Side-chain replacements in a minibinder against an HTH gntR-type domain

The target is an HTH gntR-type domain-containing protein from Alphaproteobacteria.

Target sequence: MSEPGSLVRALSGRLVARNFHSYVISEIGIGIASGRLAVGAILPNDAEMMDRYGVSRTVLREALKTLEAKGLVEARAKVGTRVLSRSRWNLYDRQVLGWIQEAGPDAAFLRSYVELREVIEMQTARFAAARRSAEQLRMLLYWLSQRSTMAALAEPFALAEFEFHRILCEASQNPFLRAAQGLVEFGVVQAIAPQVKAGAQDFAAQKSALYQALADAVARNAPDAAAEAMAAILASDRIWILGA

Starting binder sequence: MYTRKEVKKLLRELSEEIEKLEKESGDDDDDDEVLEILISLYFFLLKQYKKGKDPDEIAEMLIAVMAII

The predicted pose of the binder on its target:
């Protein structure tokens, strides 16, 4: 769930747990994100939680510490473990975004997200065009090609599109933009998921010219042109994210 | 013939073996694939147990899974 591409893989609707810790944090995290475990509530005691989730005390305690580090819960002496308000949740954490994605984000959340995405990714494109290496440009062009090749398959297409954006984050040479790639992945998924529900047969069709323009601007080291091309891509995505 | 208490004990034994395998797992990708299968089977069987499915059927599957380990 925390790896690059993990939000894209969730498009298939499958969670693959490689250990009990990963399973338990996702079950509780989705429960919190969906409201089944209500904000402000005190979680059941350890024995009840162990029985509910079918895991040992050690696994449960590790899971609760992970959720606490992400801002979803807080252990309080003599009170127990409390579900924290949404203002405390680390919305930049890829796993938290994955749980919100699974739970189904509301329209107000998506509007706020789009505001941030559009600021971040336009500047990412600008910096990438100014700062990319020749090798990063070759990787960008590789993923541009994969995006087109995979146009009929939602998950491989979304992965190629995310990888294109991830390379822009790397090429920006800004450590904060590189660290924000989970937010970038979330946006790619939020734009494609409604198209899947609508029965799209060619995910590349609407934006191919825009992605080509972006890649060309980066190749030319043209920051303003790259930002403008990205702005057009994000405007197209906004329609799907907010109107679908 | 297995009781629900006996099935719960078998489920606990399977979970303990899986946790042991998790701790022994290193960089071996083959162990990761086996662990994914075992974890999926464990939670499937736990779900059947909680639904009140036939204890004998669940126990038979648990014993078969344990024999793989």
């Amino acid at each position: 769930m925390s790896e690059p591409g993990s939000l894209v893989r969730a498009l298939s609707g499958r969670l693959v747990a490689r250990n009990f810790h990963s399973y338990v944090i996702s079950e509780i995290g989705i429960g919190i994100a969906s409201g089944r475990l209500a904000v402000g509530a005190i979680l059941p005691n350890d024995a009840e939680m162990m029985d509910r989730y079918g895991v040992s005390r050690t696994v449960l305690r590790e899971a609760l510490k992970t959720l606490e580090a992400k801002g979803l819960v807080e252990a309080r002496a003599k009170v127990g473990t409390r579900v924290l308000s949404r203002s405390r949740w680390n919305l930049y954490d890829r796993q938290v975004l994955g749980w919100i994605q699974e739970a189904g984000p509301d329209a107000a959340f998506l509007r706020s997200y789009v505001e941030l995405r559009e600021v971040i990714e336009m500047q990412t494109a600008r910096f990438a065009a100014a700062r990319r290496s020749a090798e990063q440009l070759r990787m960008l062009l590789y993923w541009l090609s994969q995006r087109s090749t995979m146009a009929a398959l939602a998950e491989p297409f979304a992965l190629a599109e995310f990888e294109f954006h991830r390379i822009l984050c790397e090429a920006s040479q800004n450590p904060f933009l590189r660290a924000a790639q989970g937010l970038v992945e979330f946006g790619v998924v939020q734009a494609i998921a409604p198209q899947v529900k609508a029965g799209a047969q060619d995910f590349a069709a609407q934006k191919s010219a825009l992605y080509q323009a972006l890649a060309d601007a980066v190749a030319r080291n043209a920051p303003d042109a790259a930002a403008e091309a990205m702005a057009a891509i994000l405007a197209s995505d906004r329609i799907w994210i907010l109107g679908a | 013939m297995y009781t629900r208490k006996e099935v719960k004990k078998l489920l606990r034994e399977l979970s303990e073996e899986i946790e042991k395998l998790e701790k022994e797992s290193g960089d071996d990708d083959d162990d990761d694939e086996v662990l994914e299968i075992l974890i999926s089977l464990y939670f499937f069987l736990l779900k059947q147990y909680k639904k009140g499915k036939d204890p004998d059927e669940i126990a038979e599957m648990l014993i078969a899974v344990m024999a793989i380990i």

All structures and binding outcomes here were computed, and none was measured in an assay.

1. The first mutant was S15M+E36Q, and it was predicted to bind more tightly than the starting design. On the binder's first helix, S15 had touched only target F20, whereas methionine also reached V55 and S56. On the second helix, glutamine gave up E36's salt bridge to target R18 but lay against both R18 and V16. The longer, greasier side chain at 15 plausibly helped, though the replacements were not tested separately. This became the working design.

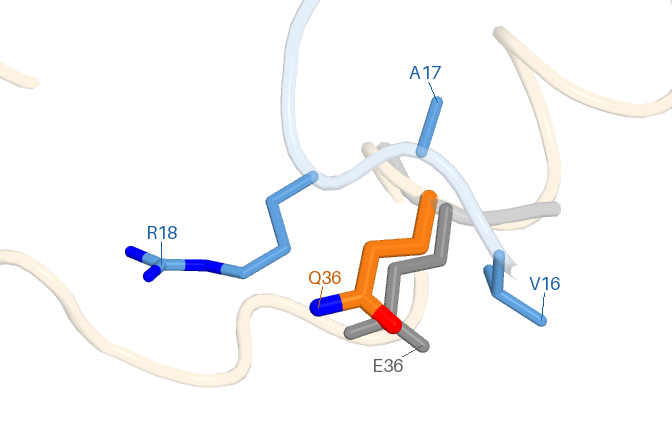
E36Q beside target V16, A17 and R18, with the old side chain gray, the new one orange and the target's residues blue. Dashes in these pictures mark polar contacts in a single prediction; some don't hold up in repeat predictions, and the text doesn't count them.

2. For K47H, the direction of predicted binding was flat. Neither lysine nor histidine at this second-helix position held a steady contact with the target, so there was presumably little to gain or lose. K47 stayed.

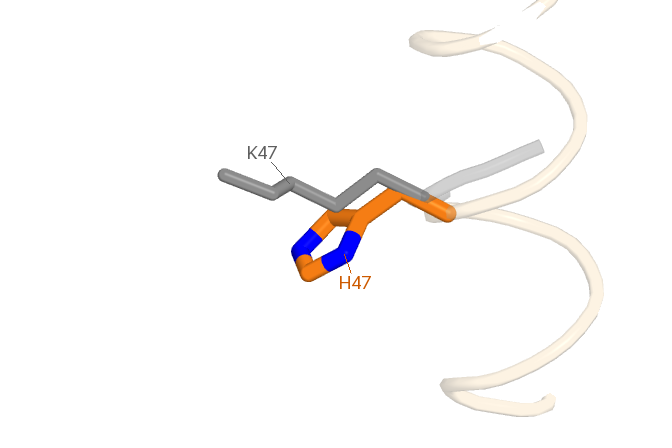
K47H, with no target residue close enough to be drawn.

3. With Q36T, predicted affinity remained about that of the working design. The shorter threonine still rested on target V16 but no longer reached R18, which suggested that this contact with R18 was worth little. Q36 was kept.

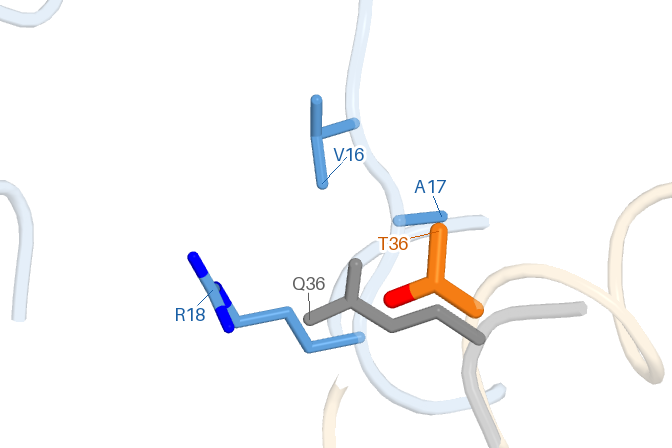
Q36T with target V16, A17 and R18.

4. Swapping in M15R+I39V left the binder with much the same predicted strength. Arginine covered target F20, V55 and S56 as methionine had, probably using the hydrocarbon stretch of its long side chain. Valine, one carbon smaller than isoleucine, still sat against target N19 and F20 from the second helix. Preserved packing would account for the tie, and neither replacement was adopted.

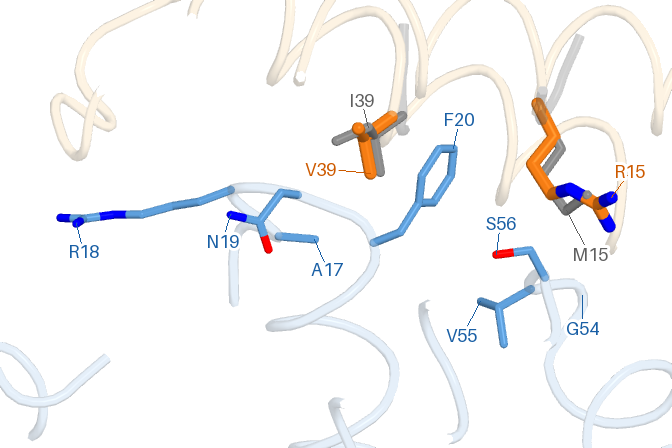
M15R+I39V with target A17 to F20 and G54 to S56.

5. When it came to E22M+D30E, modelled binding got worse. E22, on the first helix, had leaned on target N19 and hydrogen-bonded to the backbone of F20. Methionine kept the packing but had no carboxylate to make that bond. Position 30 merely went from grazing target R18 to grazing N19. The lost hydrogen bond was the likelier cause, although D30E could not be excluded, and both were dropped.

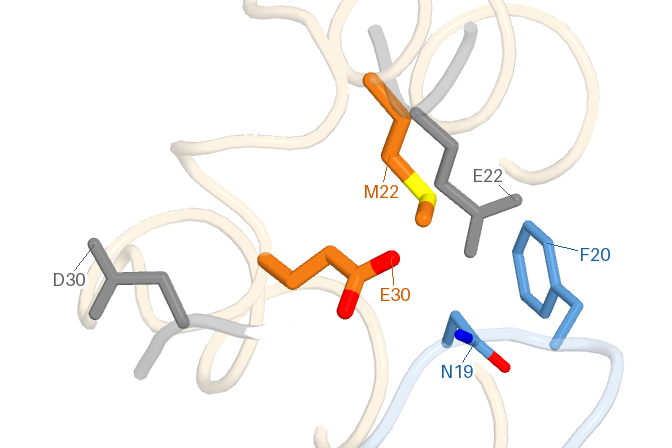
E22M+D30E with target N19 and F20.

6. Next came M15L+E19L, a far looser binder than the working design by prediction. M15 had spanned target F20, V55 and S56, while E19, a helical turn away, had packed against F20 and hydrogen-bonded to S56. The mutant could not be placed reliably on the target, so its contacts were unknown. Leucine cannot make that hydrogen bond and has less reach than methionine, and either shortcoming could have mattered. The pair was discarded.

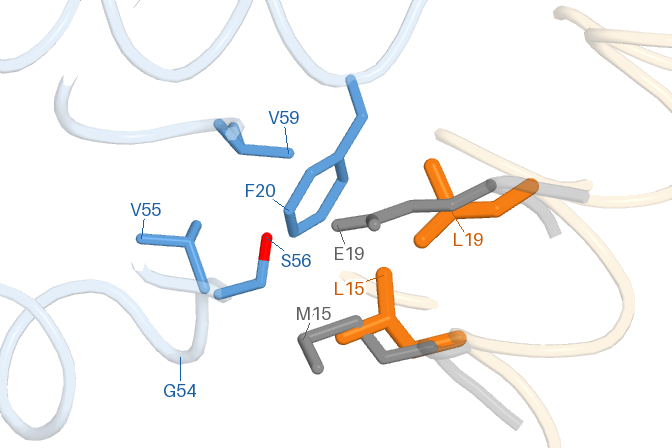
M15L+E19L with target F20, G54, V55, S56 and V59.

7. For L38M+L46F, predicted binding moved upward. Position 38 had no steady target contact with either side chain. Farther along the second helix, L46 had only brushed target Y53 and G54, whereas phenylalanine settled against R52, Y53 and G54. Binder K50 also traded its hydrogen bonds to the backbone of target D51 and R52 for a salt bridge with D51. A broad ring suits the exposed surface around a glycine, making F46 the likelier contributor, though M38 might have acted through the binder's fold. Both entered the working design.

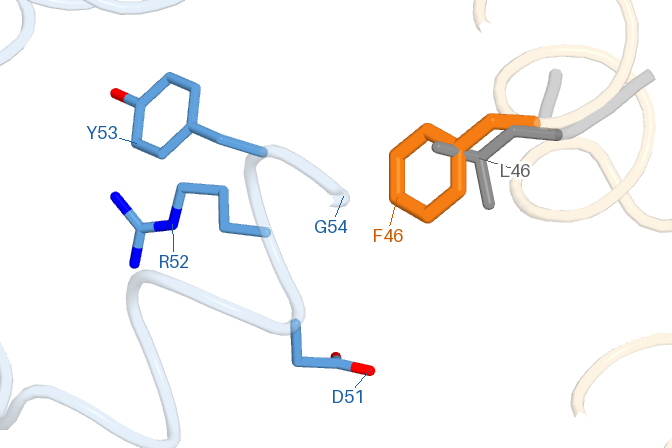
L46F with target D51, R52, Y53 and G54.

8. Under S40P, computed affinity fell below that of the working design. Serine had only skimmed target V16 and A17, proline made no steady contact, and binder Q36 came away from target R18. Those losses looked minor. Proline lacks the backbone NH that a helix relies on, so distortion of the second helix was a more plausible explanation. S40 stayed.

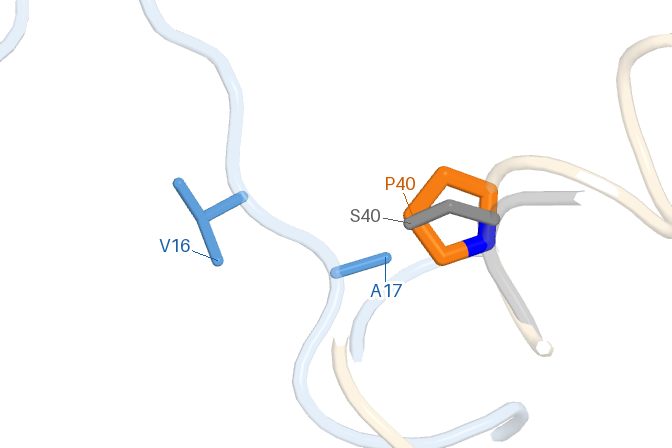
S40P with target V16 and A17.

9. Putting in E22I+F46T gave a much weaker predicted binder. No trustworthy binding arrangement emerged. Isoleucine could not supply E22's hydrogen bond to the backbone of target F20, and threonine was probably too small to cover target R52, Y53 and G54 as F46 had. Both are also beta-branched, which helices tend to disfavor. The blame could not be divided, and neither was kept.

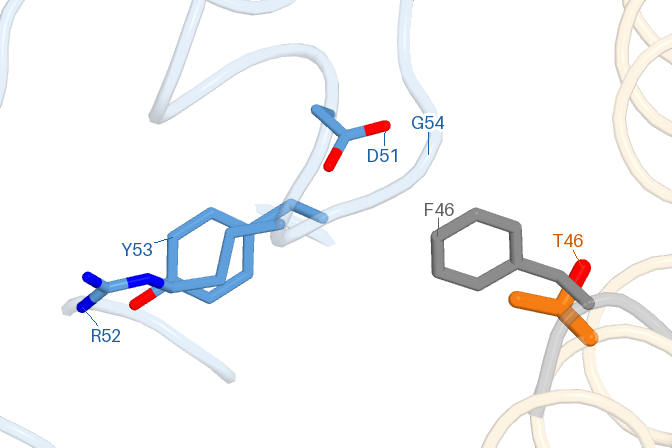
F46T with target D51, R52, Y53 and G54.

10. As for Q36E+F46R, binding was predicted to worsen. Glutamate restored the salt bridge to target R18 and touched V16. Arginine hydrogen-bonded to the backbone of target D51 and kept contact with G54, but gave up the ring's packing on R52 and Y53. Elsewhere, binder K8 lost its salt bridge to target D51, and binder F43 lost contact with target V55. The new polar interactions apparently did not make up for these losses, so Q36 and F46 remained.

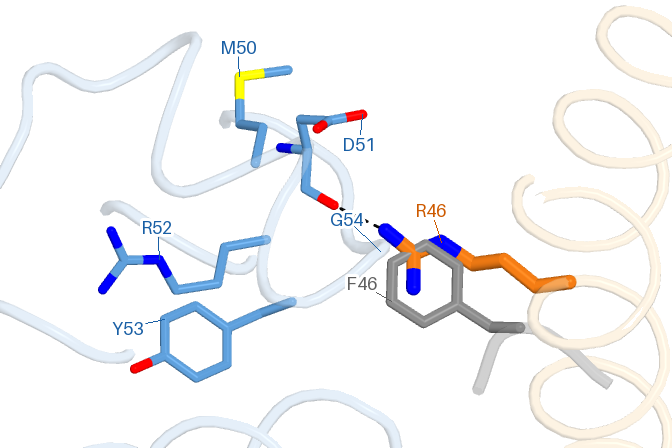
F46R with target M50, D51, R52, Y53 and G54.

11. The mutant M15F+Y42M was modelled as a far looser binder than the working design. Y42, on the second helix, had packed against target F20 and G54 and hydrogen-bonded to the G54 backbone, which methionine could not replicate. A rigid phenylalanine might also have fitted poorly where flexible M15 had lain across target F20, V55 and S56. With no dependable model of the complex, both explanations were conjecture. The working design was unchanged.

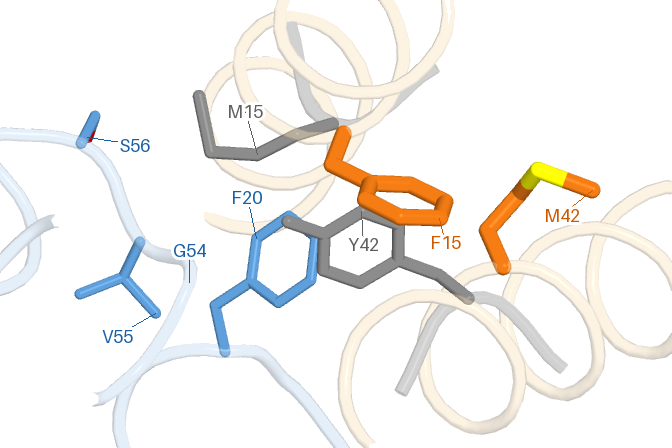
M15F+Y42M laid onto the earlier design's pose, with target F20, G54, V55 and S56.

12. For E22Y+F46L, the direction of predicted binding was sharply downward. Tyrosine packed against target N19 and hydrogen-bonded to it, but the bond to the F20 backbone disappeared. Leucine again only brushed target Y53 and G54, and binder K50 reverted from its salt bridge with target D51 to backbone bonds with D51 and R52. This fitted the idea that E22 and F46 both mattered, without showing which mattered more. Both were retained.

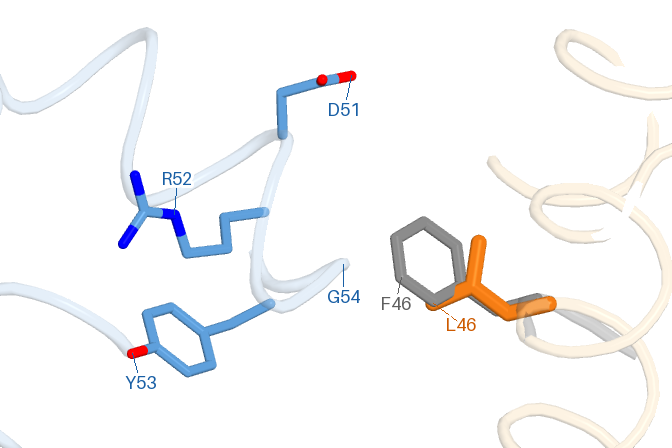
F46L with target D51, R52, Y53 and G54.

13. With I18L, predicted affinity improved over the working design. Both isomers packed against target F20 from the first helix, so the contacts did not explain the gain. Leucine may have fitted the ring better, or helped through its greater preference for helices. L18 was carried forward.

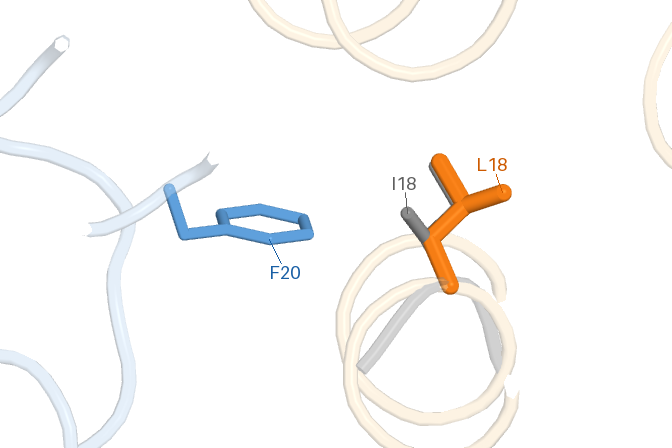
I18L with target F20.

14. After swapping in K47H+E57D, the binder was expected to bind about as well as the working design. By this stage K47 rested against target Y23, which histidine only grazed. Position 57, on the third helix, had no steady target contact with either acid. Both sites appeared peripheral, and neither replacement was taken up.

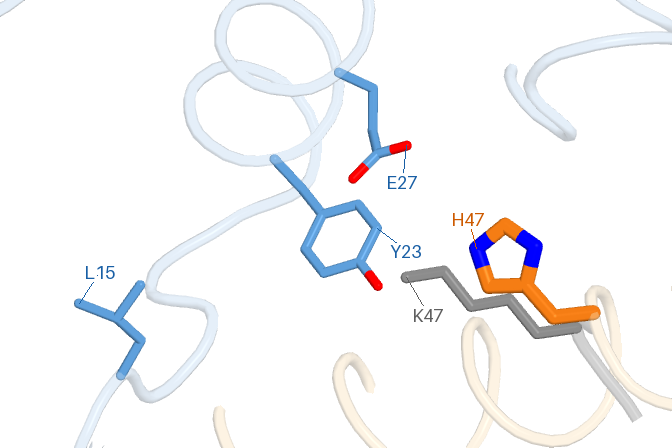
K47H with target L15, Y23 and E27.

15. In the case of I39S, computed binding got worse. Isoleucine had packed against target N19 and F20, while serine touched only F20. Binder E22 gained a hydrogen bond to target N19, but that apparently did not compensate. Since valine had been tolerated alongside M15R, the position seemed to need some hydrophobic bulk, which serine lacks. I39 stayed.

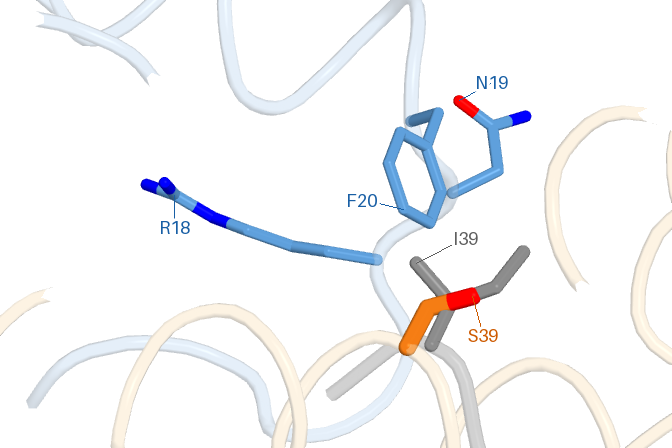
I39S with target R18, N19 and F20.

16. K47H was evaluated on its own again, now in the updated binder, and was predicted to bind about as tightly as the working design. Histidine hydrogen-bonded to target Y23 where lysine had packed against it. The exchange appeared roughly even, and K47 was kept.

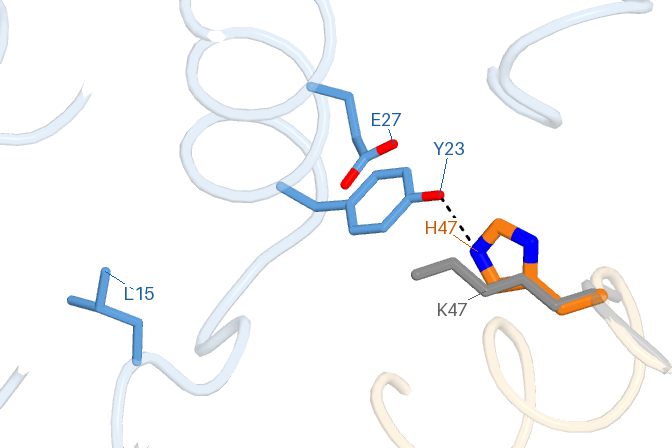
K47H with target L15, Y23 and E27.

The best design overall was mutant 13, carrying S15M+I18L+E36Q+L38M+L46F. It had a confidently modelled interface and was predicted to bind far better than the starting design.

Final binder sequence: MYTRKEVKKLLRELMEELEKLEKESGDDDDDDEVLQIMISLYFFLFKQYKKGKDPDEIAEMLIAVMAII

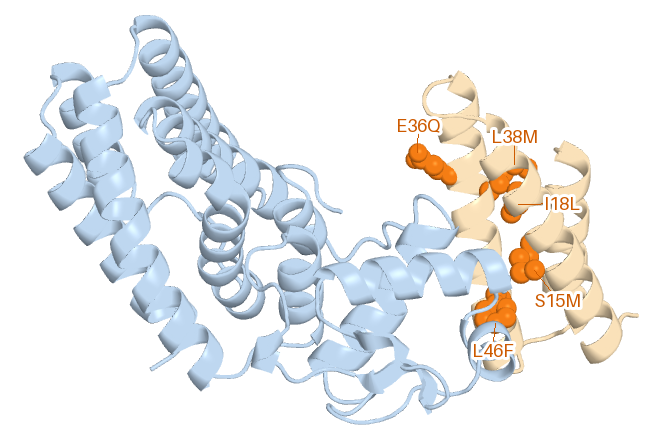
The whole final complex, with the target pale blue, the binder pale orange and side chains that differ from the start shown as orange spheres.

Overall, the predictions favored a binder that surrounded target F20, using M15, L18 and E19 from the first helix and I39, Y42 and F43 from the second. They favored a long, flexible side chain at 15, leucine over isoleucine at 18 and hydrophobic bulk at 39. The best design also had an aromatic ring at 46 over target R52, Y53 and G54, with binder K8 and K50 forming salt bridges to target D51.

The predictions also favored keeping the binder's hydrogen bonds from E19 to target S56, from E22 to the target F20 backbone and from Y42 to the target G54 backbone. Every mutant that replaced one of those binder residues fared worse, although each carried a second replacement. Binder positions 36, 47 and 57 tolerated the modest changes T36, H47 and D57, and a salt bridge to target R18 appeared dispensable. The things to avoid, by these predictions, were proline at 40, serine at 39 and, less certainly, giving up the ring at 46 or trading those hydrogen bonds for extra hydrophobic bulk.